# Designing a minibinder for a DUF928 domain-containing protein from Sphingomonadales

Target sequence: MFLVLGAMSFAAAPATACSMASGYKVPTNLELAIKGETIIIGEVIGERTGSNEWNHAVLVRPLTLLKGETLPDQVEIAGAAVAPPQVPVTLSAPGELRAPNPDAMSGYCVRYHFTKGGKLLLFLARDEQSQLVPFRSAFSRDSEDVADEDALWVKAVREYAAISLLPPEDQRRAIKSRIAALQAAGDSDSLAIARDLTIELSGKRRPPFD

Starting binder: SIADVLRYLLKHIHYAFKKEDAKQVIKDIKEAMKGTKEEQIKNLEEVIEKHKGIEKADELEAVIRMFIMQLEKQ

Modelled complex:
Amino acid sequence: MFLVLGAMSFAAAPATACSMASGYKVPTNLELAIKGETIIIGEVIGERTGSNEWNHAVLVRPLTLLKGETLPDQVEIAGAAVAPPQVPVTLSAPGELRAPNPDAMSGYCVRYHFTKGGKLLLFLARDEQSQLVPFRSAFSRDSEDVADEDALWVKAVREYAAISLLPPEDQRRAIKSRIAALQAAGDSDSLAIARDLTIELSGKRRPPFD
Amino acid sequence: SIADVLRYLLKHIHYAFKKEDAKQVIKDIKEAMKGTKEEQIKNLEEVIEKHKGIEKADELEAVIRMFIMQLEKQ
Repeated sequence: MFLVLGAMSFAAAPATACSMASGYKVPTNLELAIKGETIIIGEVIGERTGSNEWNHAVLVRPLTLLKGETLPDQVEIAGAAVAPPQVPVTLSAPGELRAPNPDAMSGYCVRYHFTKGGKLLLFLARDEQSQLVPFRSAFSRDSEDVADEDALWVKAVREYAAISLLPPEDQRRAIKSRIAALQAAGDSDSLAIARDLTIELSGKRRPPFD
Repeated sequence: SIADVLRYLLKHIHYAFKKEDAKQVIKDIKEAMKGTKEEQIKNLEEVIEKHKGIEKADELEAVIRMFIMQLEKQ
């Protein structure tokens, strides 16, 4: 159940897919990296409680800058909460590069529950007040858990971040170059990233509930 | 539970959309939940149509249709 069911968390019935004429497509990994003006690894250190659950936020201490010029002092995930110790939070699978954390697919749209001390990879974009805040998009990999800087997801995002800094007309050539180099390196992480870049190059997208 | 799914739908709209749009959409969804299940579904489809002009309207439709799917399973 655990492994097989996790792999099928995105699947929707074919008839449901036919009724999904919304036009919305879950952001690809490159699109997330582009949206992220600043990309960080940060540690969940606590929460700020408000007058109701909609005014709460999770407090994140930035640890590592993956893209951008300045590491922010603190980041908040609006509306999020720190789960009590006795309530399990599903962590992101270390080998996953395509599917979001299962909590983003369990009817909650995005992740809103985190573990104190957990580390997250976050894509920061400017809000209406020009403040860098976590980008949030339904069913996406916008806030995945990472164990450390050597995590597969971190390595993948470093590749996408570097590509995102190039002019759009150069990005496809850069993706092809990185695929070849990663294939030549031949270790398991490099090969996994090369496969993910190949999907990105193909332009294949997944609508929600496919 | 369907009540939990609704609560998280509204939370997502509150935080992921422009404040003015989110306020009106949330109000309309709450109103749409009155009546029978069949009426709720019809009302929610009207919410989707009413708000087709907002920023990220395609994402709004997707999350509301996910909710409709959950509602239909009740």

Every structure and outcome here is a computed view of the interface, not a laboratory measurement.

## Round 1: Tyr8Asn

The binder's Tyr8, in helix 1, lies against target Tyr108, Tyr112 and His113 and hydrogen-bonds to that histidine. What does Tyr8Asn do?

Result: The variant ranks about level with the starting design, which remains the template for further substitutions. Asn8 keeps only the Tyr108 contact, while binder Lys11 picks up target Trp54. The ring's other contacts appear dispensable or replaceable.

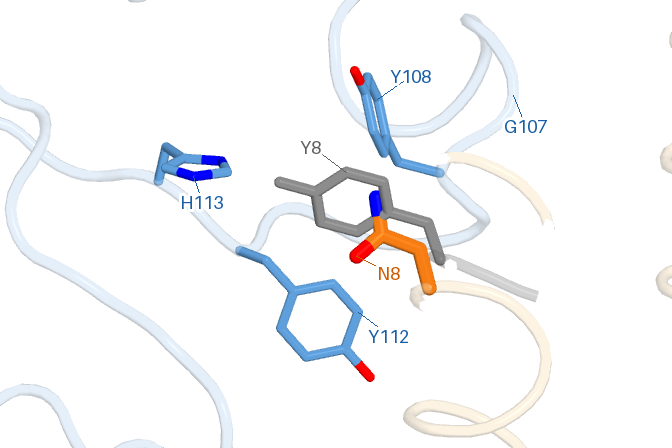
Tyr8Asn, with the old side chain gray, the new one orange, and target residues including Tyr108, Tyr112 and His113 blue. Only one of the repeated predictions is pictured each time, with dashes for its possible hydrogen bonds; some don't hold up in repeat predictions, and the text doesn't count them.

## Round 2: Glu59Asp + Met66Glu

In binder helix 4, Glu59 touches target Tyr24 and hydrogen-bonds to the Ala138 backbone, while Met66 meets target Gly107 and Phe209. How does Glu59Asp + Met66Glu fare?

Result: It ranks far lower, and the binder cannot be placed reliably. The shorter Asp59 may miss its hydrogen bond, or Glu66 may bring charge into a nonpolar patch.

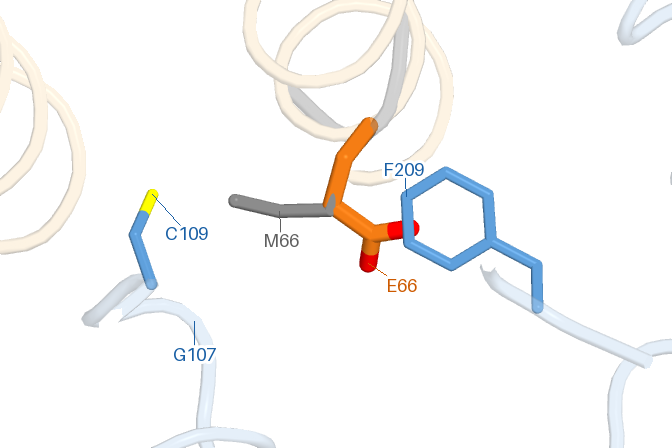
Met66Glu overlaid on the earlier pose, near target Gly107, Cys109 and Phe209.

## Round 3: His12Tyr

His12, in binder helix 1, rests against target Cys109 and Ala138. What follows from His12Tyr?

Result: Predicted affinity increases, and this becomes the template. Tyr12 contacts target Cys109 and Val110 and hydrogen-bonds to the Ala138 backbone. The longer side chain probably fills the site better while bringing its hydroxyl within reach of the main chain.

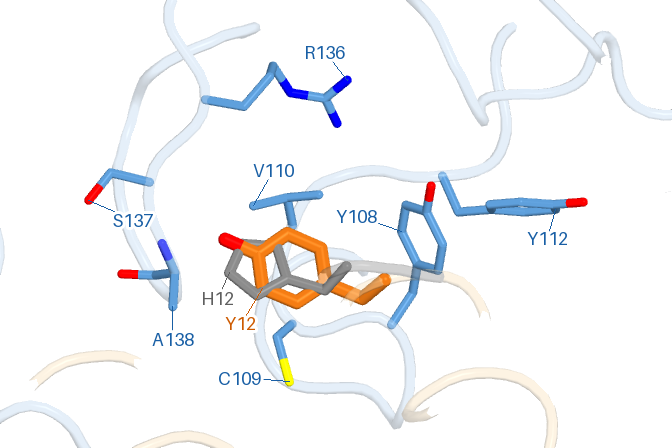
His12Tyr among target Cys109, Val110 and Ala138.

## Round 4: Glu59Asp + Arg65Thr

Binder Glu59 engages target Tyr24 and Ala138, and Arg65, further along helix 4, touches target Ala21. What is the effect of Glu59Asp + Arg65Thr?

Result: The pair scores far below the template and yields no dependable binding geometry. Suspicion falls on Glu59Asp, shared with round 2, although neither round tests it alone.

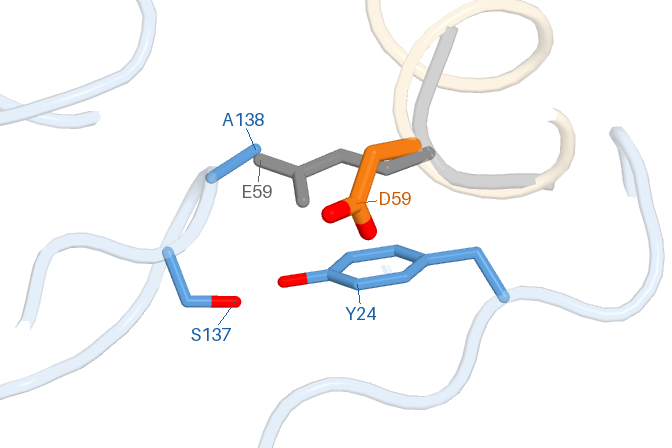
Glu59Asp overlaid on the earlier pose, beside target Tyr24, Ser137 and Ala138.

## Round 5: Ala62Val

Ala62, in binder helix 4, sits against target Tyr24. How does Ala62Val compare?

Result: Predicted affinity decreases sharply. The binder's placement becomes uncertain, suggesting that the helix lies too close to the target here to admit a branched side chain.

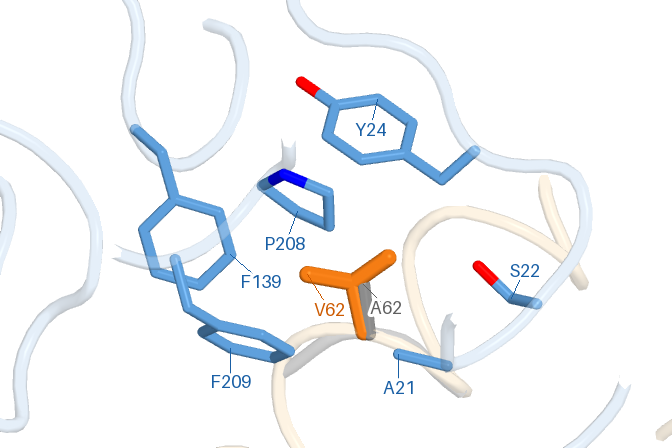
Ala62Val superimposed on the earlier pose, near target Ser22, Tyr24 and Phe139.

## Round 6: Met66Phe + Met69Arg

Binder Met66 contacts target Gly107, Phe139 and Phe209, and Met69, a turn along helix 4, also touches Phe209. What does Met66Phe + Met69Arg bring?

Result: The variant ranks higher, and both substitutions enter the template. Phe66 nestles against target Met105, Phe139 and Phe209, while Arg69 keeps Phe209 and hydrogen-bonds to the target's Asp210 backbone. A ring plausibly suits this hydrophobic cluster, but this round alone cannot divide the credit.

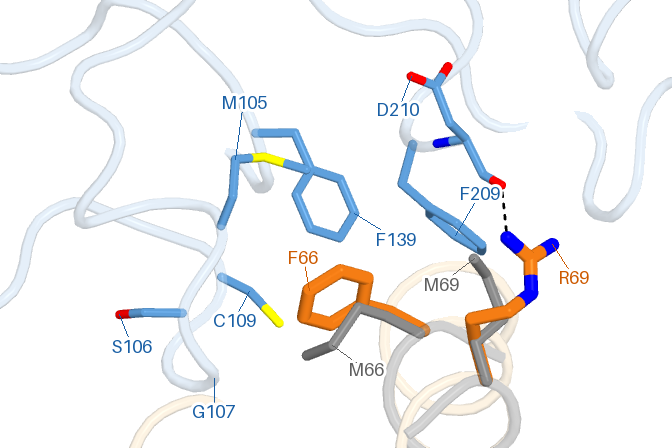
Met66Phe + Met69Arg with target Met105, Phe139, Phe209 and Asp210.

## Round 7: Tyr15Phe + Glu59Ser

Tyr15, in binder helix 1, touches target Trp54, Ala78 and Gly79 and hydrogen-bonds to the backbone from Trp54 to His56. Binder Glu59 meets target Tyr24 and Ala138. What happens with Tyr15Phe + Glu59Ser?

Result: The pair is predicted to weaken binding greatly. The binder adopts another pose, with Phe15 against target Gly79, Tyr108, Val110 and Tyr112, and Ser59 just grazing target Phe10. Both substitutions remove groups that bond to the target backbone, so either could unseat it.

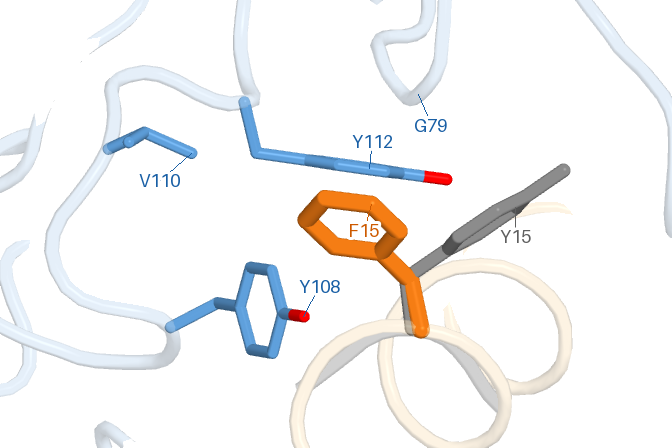
Tyr15Phe near target Gly79, Tyr108, Val110 and Tyr112, with the old binder overlaid on the new pose.

## Round 8: Asp58Leu + Phe66Asn

In binder helix 4, Asp58 touches target Gly23 and Tyr24, and Phe66 meets target Met105, Phe139 and Phe209. Where does Asp58Leu + Phe66Asn rank?

Result: It ranks far lower. Leu58 keeps the old contacts and adds a backbone hydrogen bond to target Ser22. Asn66 bonds to the target's Ser106 backbone but loses Met105, and binder Tyr12 loses target Cys109. The new bonds may be poor compensation for lost hydrophobic contact, though Leu58 could also contribute.

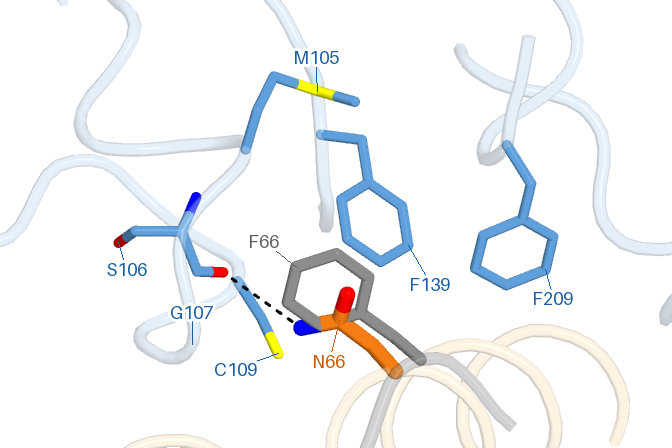
Phe66Asn beside target Met105, Ser106, Phe139 and Phe209.

## Round 9: Phe66Val

Binder Phe66 spans target Met105, Phe139 and Phe209. What does the smaller, still nonpolar side chain of Phe66Val do?

Result: Predicted affinity decreases steeply. Val66 reaches both phenylalanines but not Met105, and binder Lys11 and Tyr12 lose target Tyr108. The site seems to need size and reach as well as hydrophobicity.

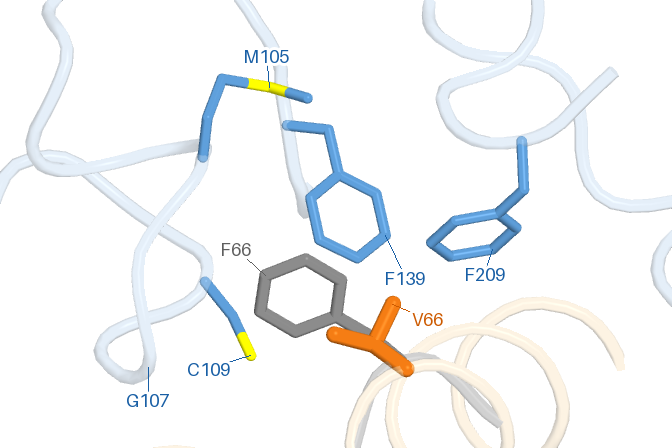
Phe66Val with target Met105, Phe139 and Phe209.

## Round 10: Ala62Arg

The methyl group of binder Ala62 faces target Tyr24. How does Ala62Arg fare?

Result: It scores far below the template, with no trustworthy placement. As with valine, crowding is a likely cause, perhaps compounded here by charge.

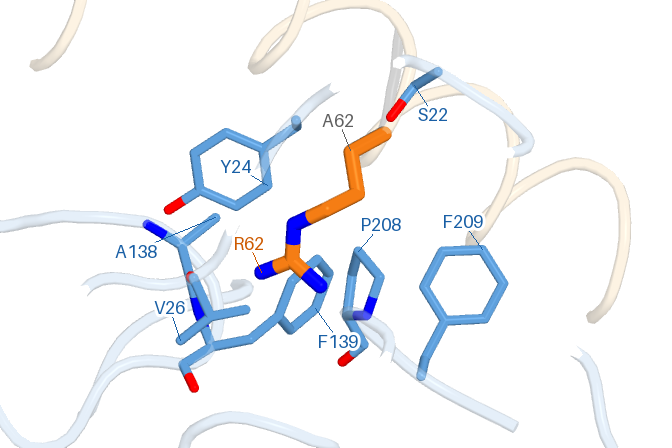
Ala62Arg overlaid on the earlier pose, among target Tyr24, Phe139 and Phe209.

## Round 11: His14Val

His14, in binder helix 1, leans on target Trp54. What comes of His14Val?

Result: The substitution is predicted to weaken binding greatly. Val14 still touches Trp54, but binder Lys11 and Tyr12 lose target Tyr108, and Tyr15 loses its bond to the target's His56 backbone. Valine's branching and low helix propensity may disturb how the helix sits.

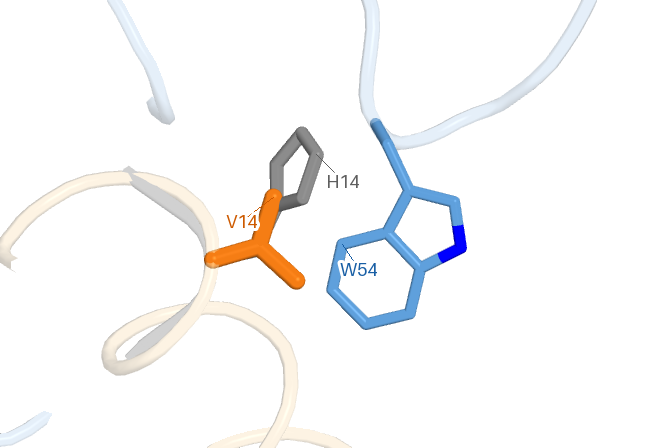
His14Val beside target Trp54.

## Round 12: Arg69Met

Binder Arg69 touches target Phe209 and hydrogen-bonds to the Asp210 backbone. What happens when Arg69Met restores the starting residue?

Result: The variant scores above the template and replaces it. Met69 keeps Phe209 without the hydrogen bond, so nonpolar contact seems to matter more here. The design now differs from the round 3 variant only by Met66Phe, which assigns the gain in round 6 to phenylalanine.

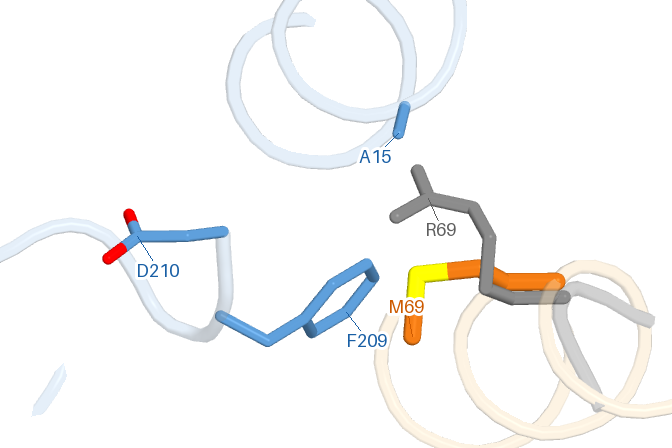
Arg69Met near target Ala15, Phe209 and Asp210.

## Round 13: His14Tyr

In this template, binder His14 both touches target Trp54 and hydrogen-bonds to its backbone. How does His14Tyr compare?

Result: It ranks lower. Tyr14 retains the contact but not the bond. Together with the valine outcome, this suggests that histidine's compact, polar ring fits in a way that simple contact with Trp54 cannot reproduce.

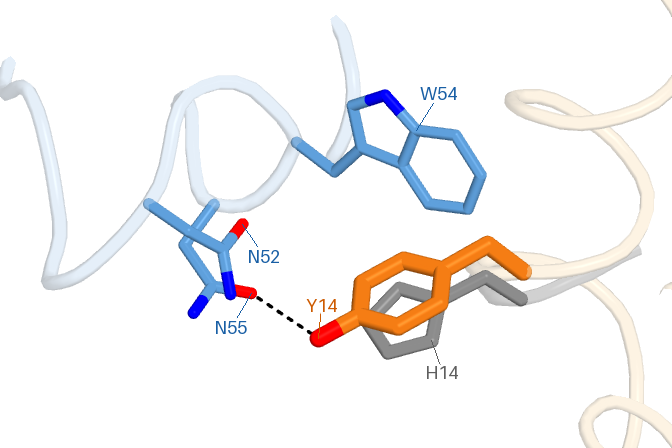
His14Tyr with target Asn52, Trp54 and Asn55.

## Round 14: Leu9Tyr + Val63Ile

Leu9, in binder helix 1, only brushes target Gly107, while Val63, in helix 4, rests on target Cys109 and Phe139. What does Leu9Tyr + Val63Ile do?

Result: Predicted affinity decreases greatly. The pose changes, with Tyr9 meeting target Val87 and Ile63 finding no consistent partner. Added bulk at either position may be incompatible with the original fit.

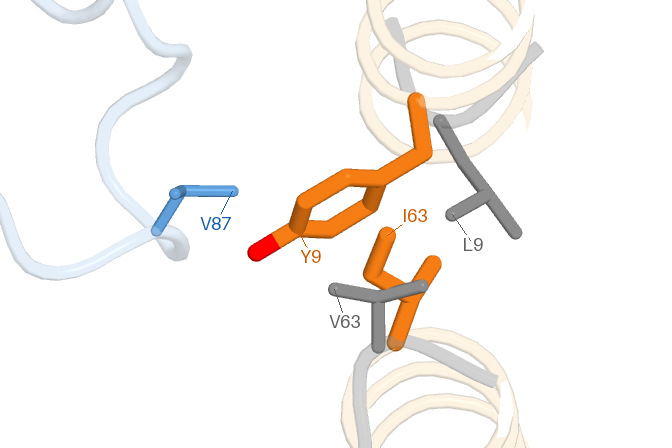
Leu9Tyr + Val63Ile and target Val87, with the old binder overlaid on the new pose.

## Round 15: Asp58Tyr

Binder Asp58 lies against target Tyr24. What is the effect of Asp58Tyr?

Result: The variant ranks far lower and has no reliable position on the target. The old contact does not explain so large a loss, though both replacements tried here are bulkier and uncharged.

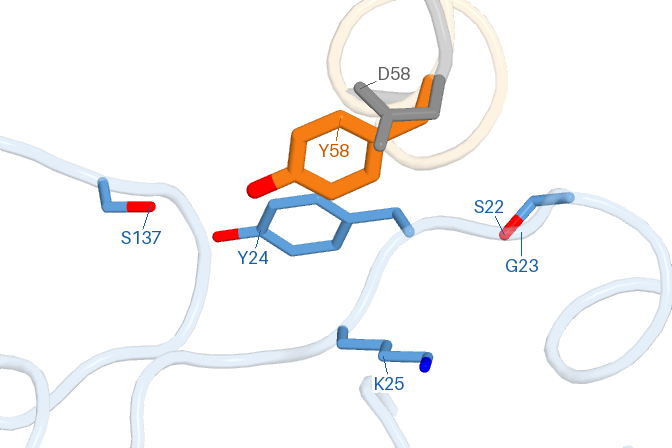
Asp58Tyr superimposed on the earlier pose, near target Gly23, Tyr24 and Lys25.

## Round 16: Ala62Tyr + Arg65Glu

Binder Ala62 contacts target Tyr24, and Arg65 now only skims target Cys18 and Phe209. How does Ala62Tyr + Arg65Glu fare?

Result: It scores far below the template, and no convincing pose emerges. Crowding at position 62 would match the valine and arginine outcomes, although the charge reversal at 65 may also matter.

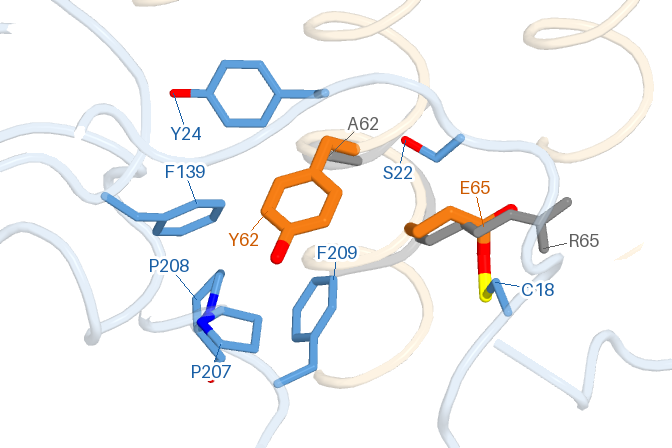
Ala62Tyr + Arg65Glu with target Cys18, Tyr24, Phe139 and Phe209.

## Round 17: Lys11Glu + Tyr15Thr

Lys11, in binder helix 1, touches target Tyr108, forms a salt bridge with Glu53 and hydrogen-bonds to Tyr112. Binder Tyr15 contacts target Trp54, Ala78 and Gly79 and bonds to the backbone from Glu53 to His56. What follows from Lys11Glu + Tyr15Thr?

Result: The pair is predicted to weaken binding. Glu11 keeps the Tyr112 bond and touches Trp54 and Gly79, but the salt bridge is gone. Thr15 reaches only Ala78, and binder His14 loses its bond to Trp54. Either the reversed charge or the shorter reach could be responsible.

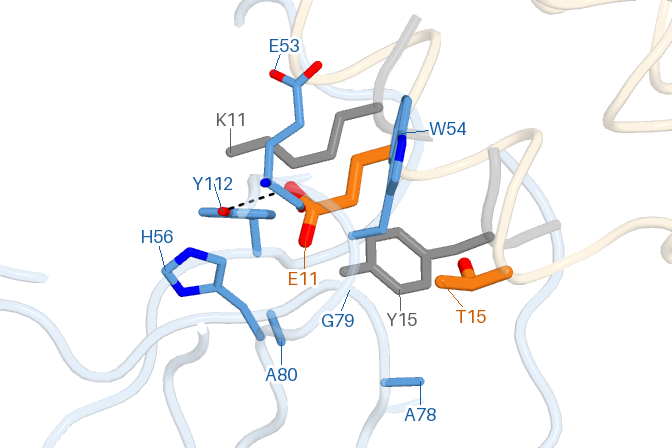
Lys11Glu + Tyr15Thr among target Glu53, Trp54, Ala78 and Tyr112.

## The final design

The best design is the template from round 12. It carries His12Tyr + Met66Phe and ranks far higher than the start, with a confidently predicted interface.

Final binder: SIADVLRYLLKYIHYAFKKEDAKQVIKDIKEAMKGTKEEQIKNLEEVIEKHKGIEKADELEAVIRFFIMQLEKQ

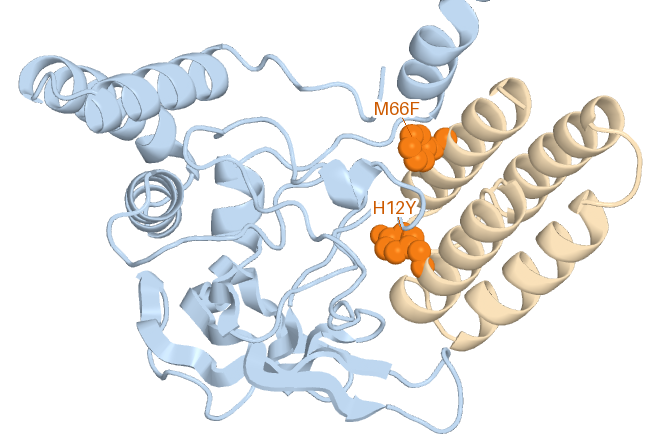
The final complex, with the target pale blue, the binder pale orange, and the His12Tyr and Met66Phe side chains as orange spheres.

## What does this target want from a binder?

The predictions favor two helices that present aromatic surfaces and hydrogen-bonding groups to a site made mostly of loops. On binder helix 1, they favor tyrosine at 12, reaching the target's Ala138 backbone, and histidine at 14, beside target Trp54. Binder Lys11 and Tyr15 supply a salt bridge and backbone bonds to the target's Glu53 to His56 stretch, though they are replaced only in paired substitutions. Position 8 tolerates asparagine.

On binder helix 4, the predictions favor phenylalanine at 66, against target Met105, Phe139 and Phe209, and methionine over arginine at 69. Facing target Tyr24, alanine at 62 and aspartate at 58 are best kept. Binder Glu59 and Val63 also look worth preserving, again on evidence from pairs.

The changes to avoid are added bulk at 58 or 62, smaller or polar side chains at 66, and valine or tyrosine at 14. An extra modelled hydrogen bond is not enough by itself: it accompanies a gain with Tyr12, but designs with Asn66 or Arg69 rank below their nonpolar counterparts.